The surface that this nanobody covers on Immunity protein 35, a bacterial protein, is a patchwork of loops and short strands. A loop rich in small polar residues lies beside a glycine-rich stretch that runs into exposed aromatic side chains, with a few charged groups around the edges.

The target's sequence is: MTPQTFRKKPVEIQARQLTAENVAEVAEWCGGLNVADLEWDYSQGAYYVPDGGGYVFAPFKTPGLVIRTLEGDHFAELTSFVICGVKGEFYSCKADIFAATYERI

The starting nanobody is: QVQLVESGGGLVQAGGSLRLSCAASGRTSSIYYTGWFRQAPGKERDIVAAISGSGDEAYYADSVKGRFTISRDNAKNTVYLQMNSLKPEDTAVYYCNAIPGGSYFRPEDVSWGQGTQVTVSS

In silico complex, binder last:
Amino acid sequence: MTPQTFRKKPVEIQARQLTAENVAEVAEWCGGLNVADLEWDYSQGAYYVPDGGGYVFAPFKTPGLVIRTLEGDHFAELTSFVICGVKGEFYSCKADIFAATYERI
Amino acid sequence: QVQLVESGGGLVQAGGSLRLSCAASGRTSSIYYTGWFRQAPGKERDIVAAISGSGDEAYYADSVKGRFTISRDNAKNTVYLQMNSLKPEDTAVYYCNAIPGGSYFRPEDVSWGQGTQVTVSS
């Protein structure tokens, strides 16, 4: 059976690029956690994430944001774009991927 | 499930070099990052270097930048730590780990090696 071909419906999303200056504001917007407010655990090489007993790998205190996605907590480093999808879900992608897949309107 | 075995440790004089190996077996395709850590007697374990599963991203502690290089040979499922210009303060047991899946993890999901001793004499 051969693969079927589909065309993705065009959608508009909202996104903000993370910077050192806006990370706290973006965290509030997406319901995420600014890693500046988290404890970094040298023995794990990661930030401790409250409410789950787990960690987010961010080597050597890399600044950024923890995004609380449907698939779990994910780290977004500075320069990444934080995206609000069509169902109101938040996720991120690196700047080069964002530039390749999205355009401003 | 991933099993890790470190090797390459030993006794070396200050200014010398060693190359550590972290050989991975099992479900190695699921490795997100591999890190090298070290623990000196009476001290807590501390991260030294880390490399992504693809090998495209490498990170170093400030105390080892310019002296240590982490690299990956995906054909051998092995991560290396090349240690140059060794100092007595680099003396420790060196461990590698593997974080599976993605950036979020629980401690019980992390695989650790047994450790290899590095002793740098003055």

Numbering is sequential along each chain and follows no antibody scheme. All structures and binding effects here are computed, and none has been tested in the lab.

The binder's CDR3 loop lies along the target's Gly54 to Phe57, its framework meets the target's Tyr42 to Gly45, and its CDR2 reaches the target's Pro59 and Lys94. Each mutant changes the binder and is compared with the running best, initially this starting design.

What does Tyr104Arg do in CDR3? The tyrosine rests against the target's Gly54 and Asp73. Computed binding goes down. The arginine forms salt bridges with the target's Asp51 and Asp73, but also comes close to its Arg68, while framework contacts with the target's Tyr42 and Gly45 disappear. Repulsion and lost packing may outweigh the new charge pairs.

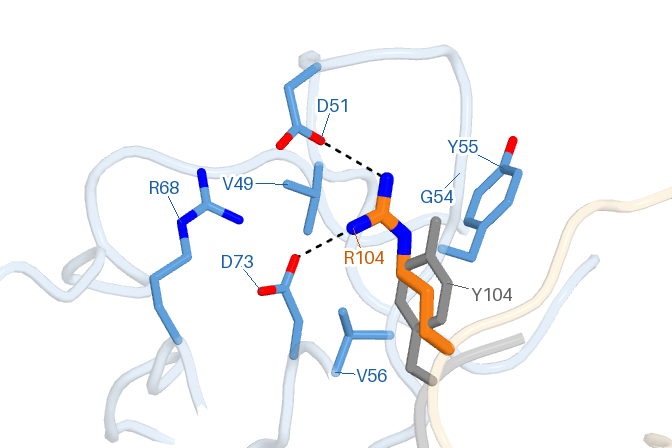
Tyr104Arg near the target's Asp51, Arg68 and Asp73, with the old side chain gray, the new one orange and target residues blue. Throughout, dashed lines are the polar contacts of just the one model drawn; the text follows the consensus of the predictions, so the two can differ.

How about Tyr104Phe, which removes only the hydroxyl from the ring touching the target's Gly54 and Asp73? This is predicted to improve binding, and it becomes the running best. The phenylalanine keeps those neighbors and adds the target's Gly52, Tyr55 and Val56. Without a polar tip to accommodate, the ring probably settles more closely against the strand.

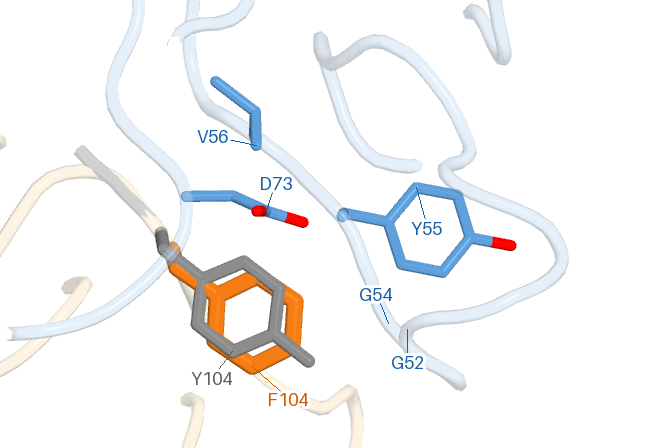
Tyr104Phe with the target's Gly52, Gly54, Tyr55, Val56 and Asp73.

What happens next door with Ser103Leu? The serine makes a backbone-to-backbone hydrogen bond with the target's Phe57 and also bonds to its His74. The mutant is predicted to bind more weakly. Leucine keeps the backbone bond and trades the His74 bond for contact with the target's Phe57 and Phe75. Its bulk may be awkward where the two backbones run so close.

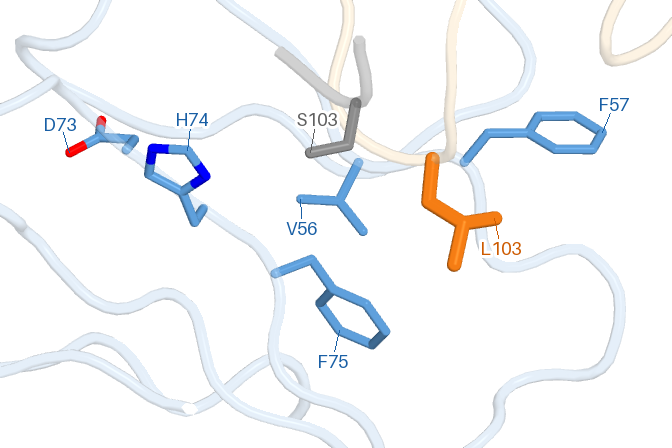
Ser103Leu among the target's Phe57, His74 and Phe75.

What comes of Phe104Tyr + Phe105Arg? Phe104 lies along the target's glycine-rich strand, while Phe105 touches the target's Ala46, Tyr55 and Phe57 and pairs its backbone with Tyr55. Computed binding drops sharply. Tyr104 now only grazes the target's Glu71 and Gly72, and Arg105 its Tyr55 and His74. A charge in a hydrophobic niche could explain the displacement, though restoring the tyrosine probably costs something too.

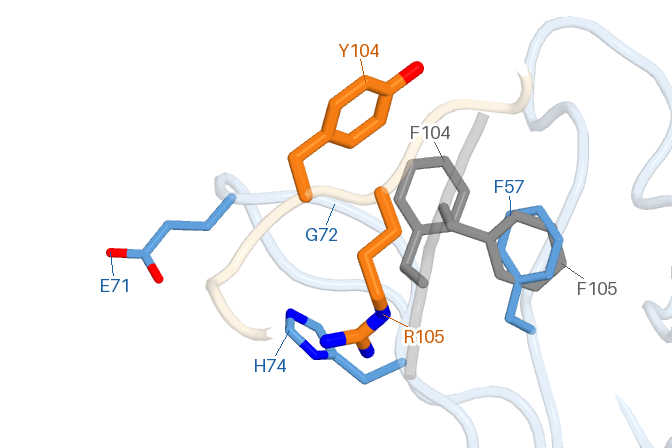
Phe104Tyr + Phe105Arg near the target's Phe57, Glu71, Gly72 and His74, with the old binder laid onto the new pose.

What if Ser103Gly removes the side chain from the residue bonded to the target's Phe57 and His74? The substitution is predicted to be harmless but no help, so the serine stays. Glycine retains the backbone bond to Phe57 and loses the bond to His74, suggesting that the main chain does the useful work here.

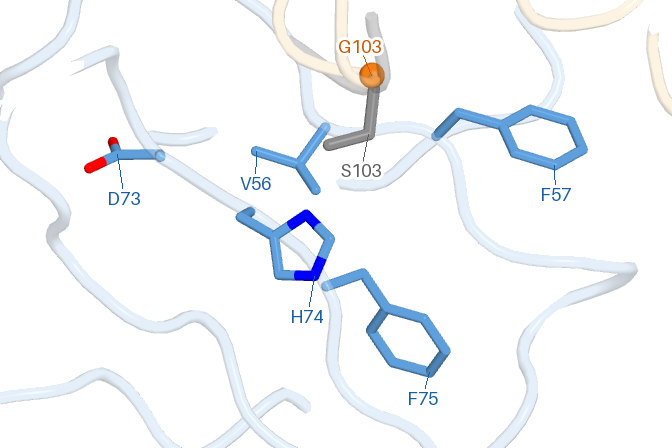
Ser103Gly beside the target's Phe57 and His74.

Turning to CDR2, what does Ala50Lys do? The alanine touches only the target's Phe57. The mutant is predicted to bind more tightly and takes over as the running best. Lysine lies against the target's Phe57 and Pro59 and hydrogen-bonds to the backbone of its Gly45, Ala58 and Pro59. A long chain ending in an amino group seems well suited to reaching these carbonyl oxygens. Nearby, the binder's Tyr32 gains contact with Phe57 as Ile99 loses it.

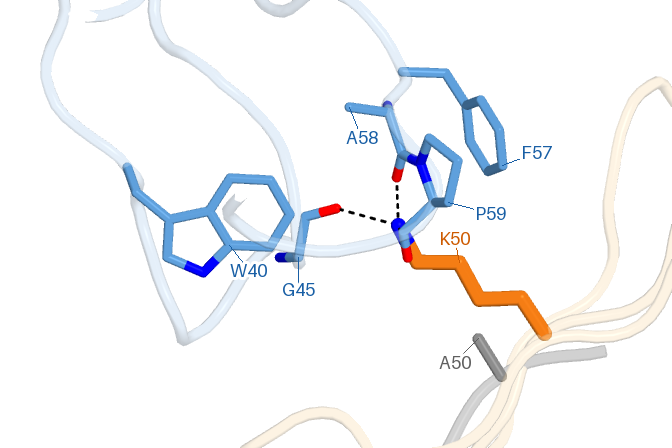
Ala50Lys with the target's Gly45, Phe57, Ala58 and Pro59.

How does a lysine fare in CDR1, as Tyr33Lys? The tyrosine leans on the target's Phe57. This substitution is predicted to be harmful. The lysine still reaches Phe57, but the binder's Tyr32 no longer does, and Ser103 loses a bond to the target's Asp73 backbone. A flexible chain is probably a poorer partner for that ring than another aromatic.

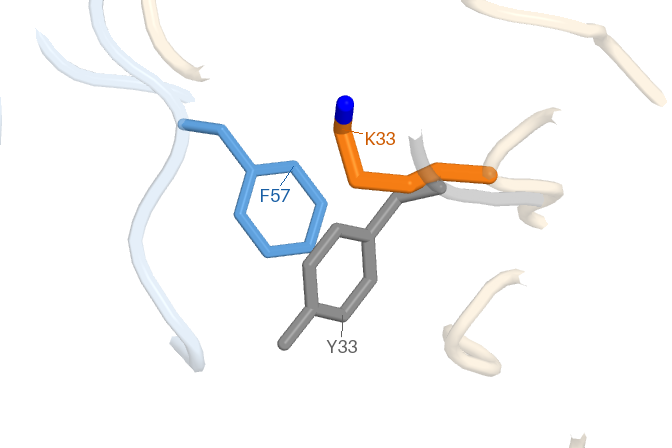
Tyr33Lys against the target's Phe57.

What does a ring do at position 103, in Ser103Phe? In the running best, the serine bonds to the backbones of the target's Phe57 and Asp73. The mutant is inferior by the score. Phenylalanine preserves the Phe57 bond and touches the target's His74 instead of bonding to Asp73. As with leucine, extra bulk seems the likely problem.

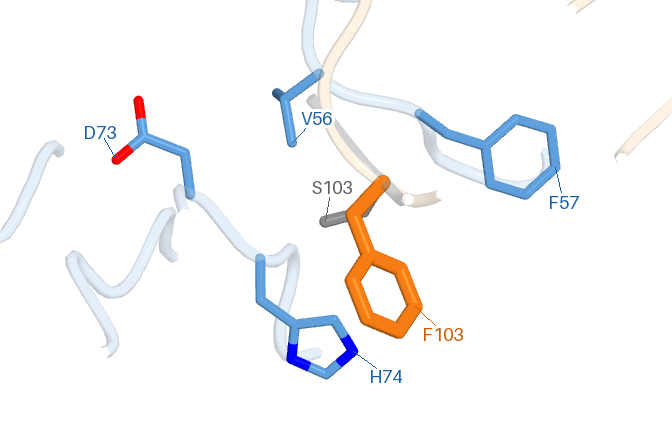
Ser103Phe near the target's Phe57, Asp73 and His74.

What follows from Glu57Trp + Tyr59Ile in CDR2? The binder's Glu57 forms a salt bridge with the target's Lys94, and its Tyr59 covers the target's Pro59 and Phe60. The pair is predicted to impair binding severely, and the nanobody has no reliable placement. A charge pair and a flat packing surface go at once, so neither substitution can be singled out.

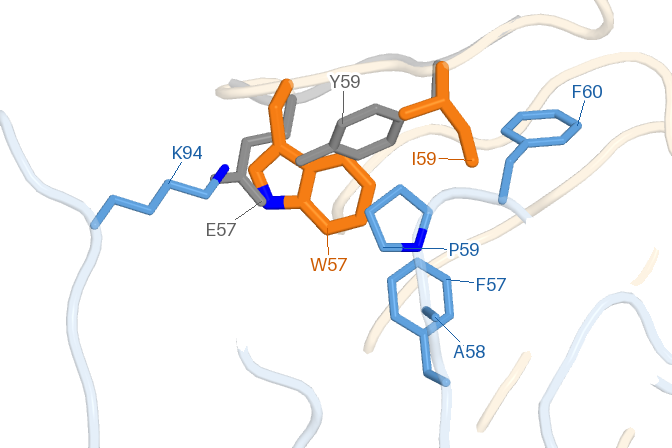
Glu57Trp + Tyr59Ile laid onto the earlier design's pose, near the target's Pro59, Phe60 and Lys94.

What is the effect of Arg106Ser? The arginine hydrogen-bonds to the backbone of the target's Gly52. Computed binding falls. Serine merely brushes the target's Gly53, and is presumably too short to make the same bond.

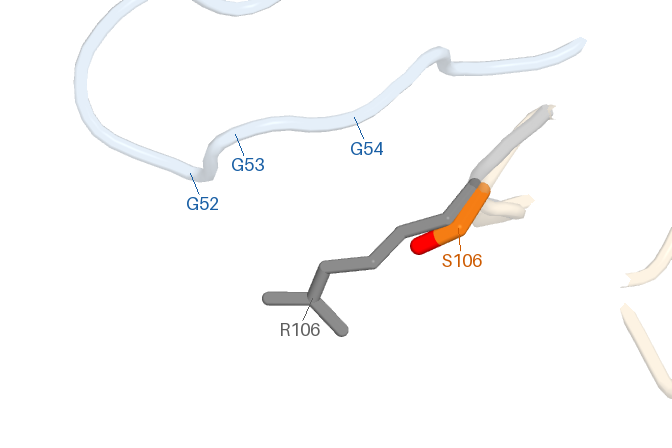
Arg106Ser beside the target's Gly52, Gly53 and Gly54.

How does Tyr59Glu + Phe105Leu perform? Tyr59 sits on the target's Pro59 and Phe60, and Phe105 among its Ala46, Tyr55 and Phe57. The mutant is predicted to bind far more weakly, with no dependable binding arrangement. Removing rings from two separate hydrophobic patches may leave too little to hold the nanobody, but their shares are unknown.

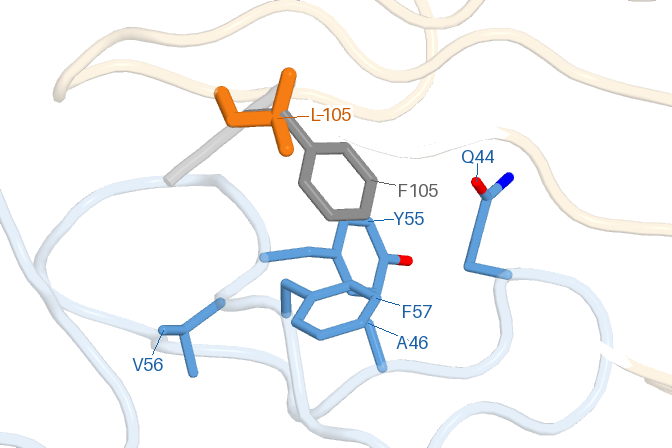
Phe105Leu laid onto the earlier design's pose, among the target's Ala46, Tyr55 and Phe57.

What does Ser103Gly do now that Lys50 is present? The serine bonds to the target's backbone at Phe57 and Asp73. Computed binding is about level, and the running best is unchanged. The Phe57 backbone bond survives, although Lys50 loses its packing against the target's Pro59 and Phe105 its contact with Phe57. The hydroxyl again looks dispensable.

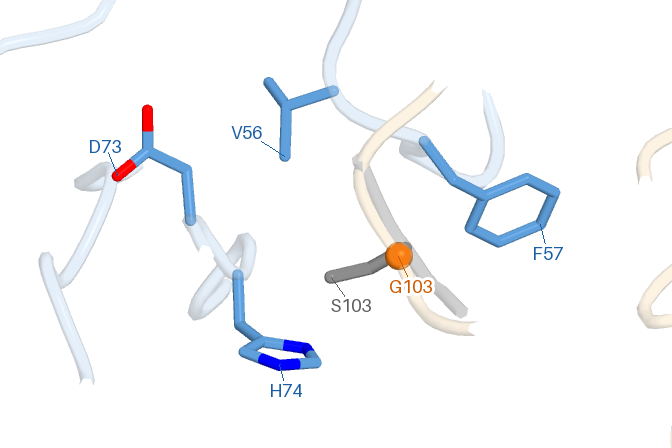
Ser103Gly with the target's Phe57 and Asp73.

What if the lysine changes places, through Lys50Ala + Phe104Lys? Lys50 bonds to the target's backbone at Gly45, Ala58 and Pro59, and Phe104 touches its Gly52, Gly54 and Tyr55. The combination is predicted to be very harmful, and the model cannot settle on a complex. It undoes both earlier gains and puts a charge where arginine fared poorly, so both substitutions probably contribute.

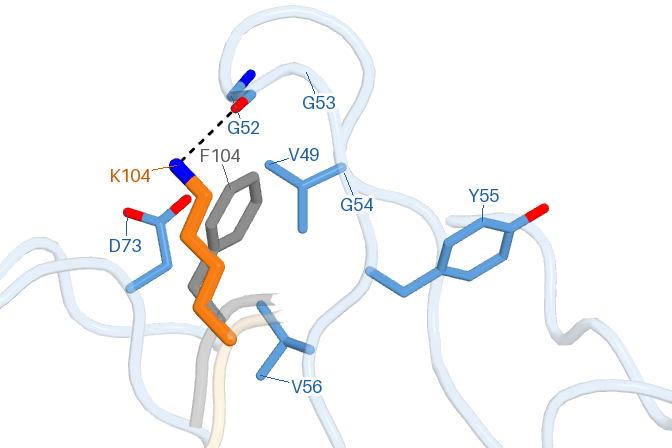
Phe104Lys near the target's Gly52, Gly54, Tyr55 and Asp73.

Where does Phe104Val + Arg106Ser lead? Phe104 covers the target's Gly52, Gly54 and Tyr55, while Arg106 bonds to the Gly52 backbone. This mutant is predicted to bind more weakly. Valine touches only the target's Asp73, serine hardly reaches its Gly53, and Phe105 slips off its Phe57. Arg106Ser was unfavorable alone, so the valine's own cost is uncertain.

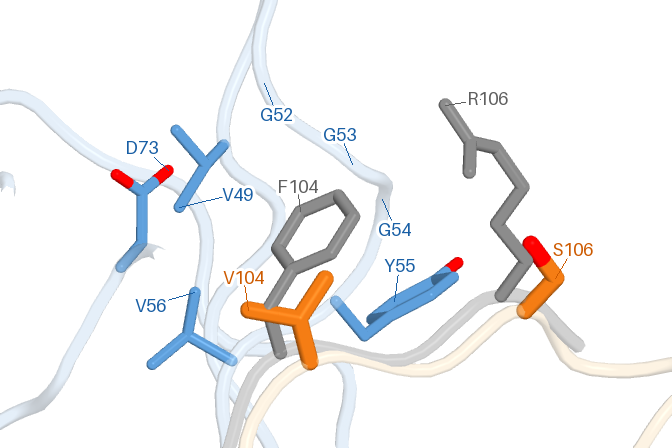
Phe104Val + Arg106Ser along the target's Gly52 to Val56 and Asp73.

What about Glu57Leu, replacing the glutamate that pairs with the target's Lys94? It is predicted to be harmless, with no real gain, and is not carried forward. Leucine finds no lasting contact with the target. The salt bridge thus seems to contribute little, perhaps because water competes for it at the rim of the interface.

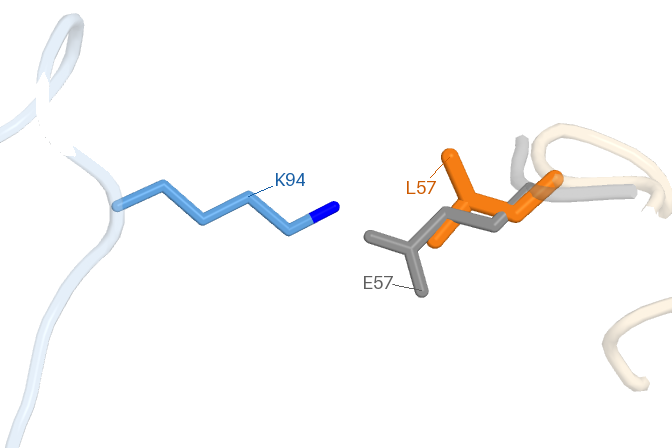
Glu57Leu near the target's Lys94.

What does Ile99Trp + Ser103Gly bring? Ile99 only skims the target's Phe57, and Ser103 bonds to the target's backbone at Phe57 and Asp73. Computed binding goes up, and both substitutions enter the running best. Tryptophan sits against Phe57, glycine keeps its backbone bond, and the binder's Arg45, Ile47 and Lys50 add packing against the target's Ser43, Tyr42 and Phe60, respectively. Since Ser103Gly alone was neutral on this background, the larger ring at 99 probably supplies the gain.

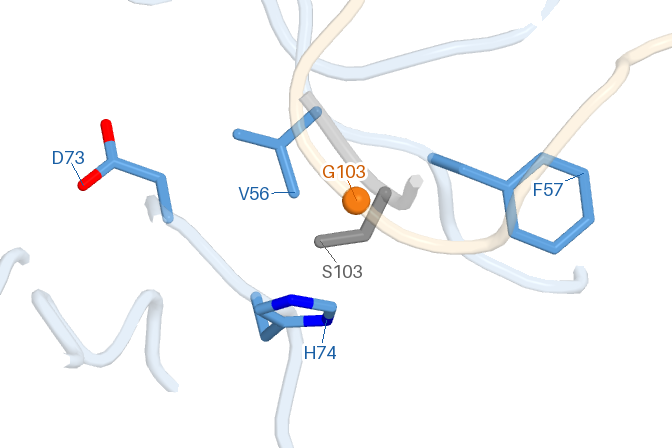
Ser103Gly in the double mutant, beside the target's Phe57, Asp73 and His74.

How does Tyr33Asp + Phe105Trp turn out? Tyr33 touches the target's Phe57, and Phe105 its Ala46, Tyr55 and Phe57. The pair is predicted to impair binding. Tryptophan keeps the old contacts and adds the target's Val56, but aspartate has no stable partner. The binder's Tyr32 also leaves Phe57, and framework contacts rearrange. Losing the ring at 33 is a plausible cause, as with Tyr33Lys, though the tryptophan is not tested alone.

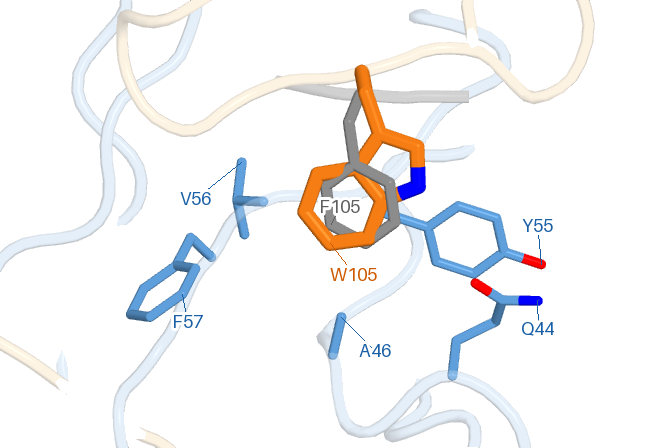
Phe105Trp with the target's Ala46, Tyr55, Val56 and Phe57.

What happens with Gly103Asp? The glycine's one link is its backbone bond to the target's Phe57. Computed binding goes down steeply. Aspartate keeps that bond and touches the target's His74, but the neighboring Phe104 loses a backbone bond to the target's Asp73. Crowding, along with a negative charge near Asp73, may be responsible.

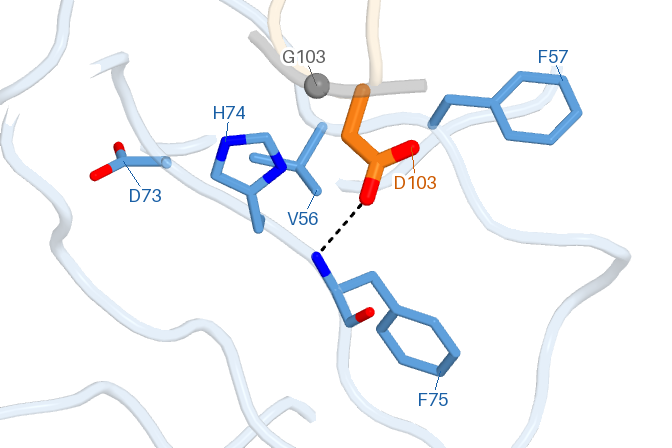
Gly103Asp near the target's Phe57, Asp73 and His74.

And what of Gly103Met + Phe105Gln? Gly103 pairs with the target's Phe57 backbone, while Phe105 bonds to its Tyr55 and nestles among Ala46, Tyr55 and Phe57. The mutant is far inferior by the score, and its position on the target is unresolved. Bulk at 103 and a polar group replacing the ring at 105 could each be at fault.

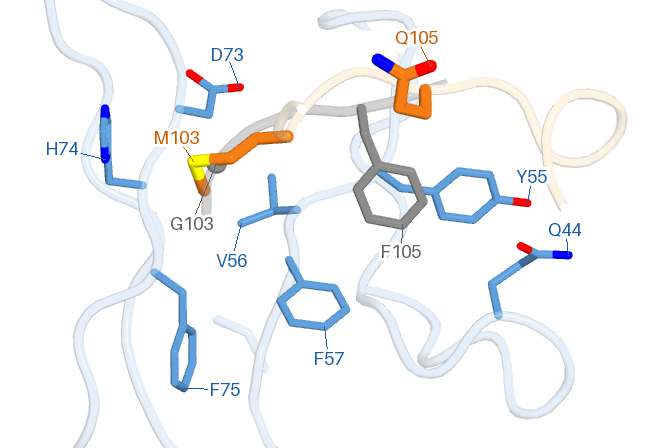
Gly103Met + Phe105Gln laid onto the earlier design's pose, near the target's Tyr55, Phe57 and His74.

The overall best design carries Ala50Lys + Ile99Trp + Ser103Gly + Tyr104Phe. It is predicted to bind far more tightly than the start, with a confidently modeled interface.

Its sequence is: QVQLVESGGGLVQAGGSLRLSCAASGRTSSIYYTGWFRQAPGKERDIVAKISGSGDEAYYADSVKGRFTISRDNAKNTVYLQMNSLKPEDTAVYYCNAWPGGGFFRPEDVSWGQGTQVTVSS

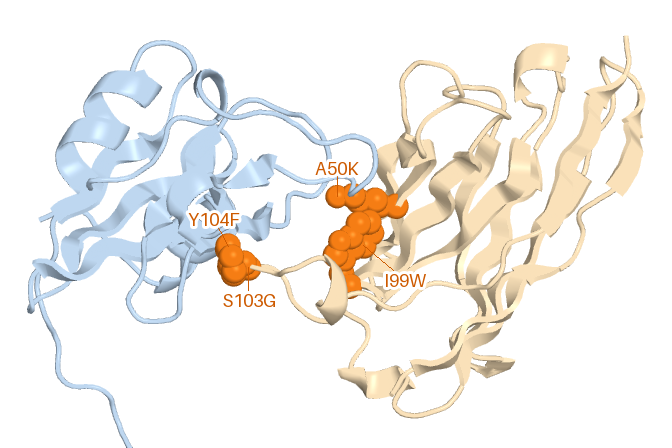
The final complex, with the target pale blue, the binder pale orange and the side chains that differ from the start as orange spheres.

The predictions favor a binder that surrounds the target's Phe57 with aromatic rings, here Tyr32, Tyr33, Trp99 and Phe105, while CDR3 pairs its backbone with the target's Tyr55, Phe57 and Asp73. They favor glycine or serine at binder position 103, phenylalanine at 104, and long hydrogen-bond donors, Lys50 and Arg106, that reach the target's backbone. The binder's Tyr59 covers the target's Pro59 and Phe60, and its framework holds the loop from the target's Tyr42 to Gly45, whereas the salt bridge to the target's Lys94 appears optional.

The models argue against bulk or negative charge at binder position 103, positive charge at 104, a short side chain at 106, and giving up the ring at 33. Keeping the rings at 59 and 105 also looks prudent, although that evidence comes only from double mutants.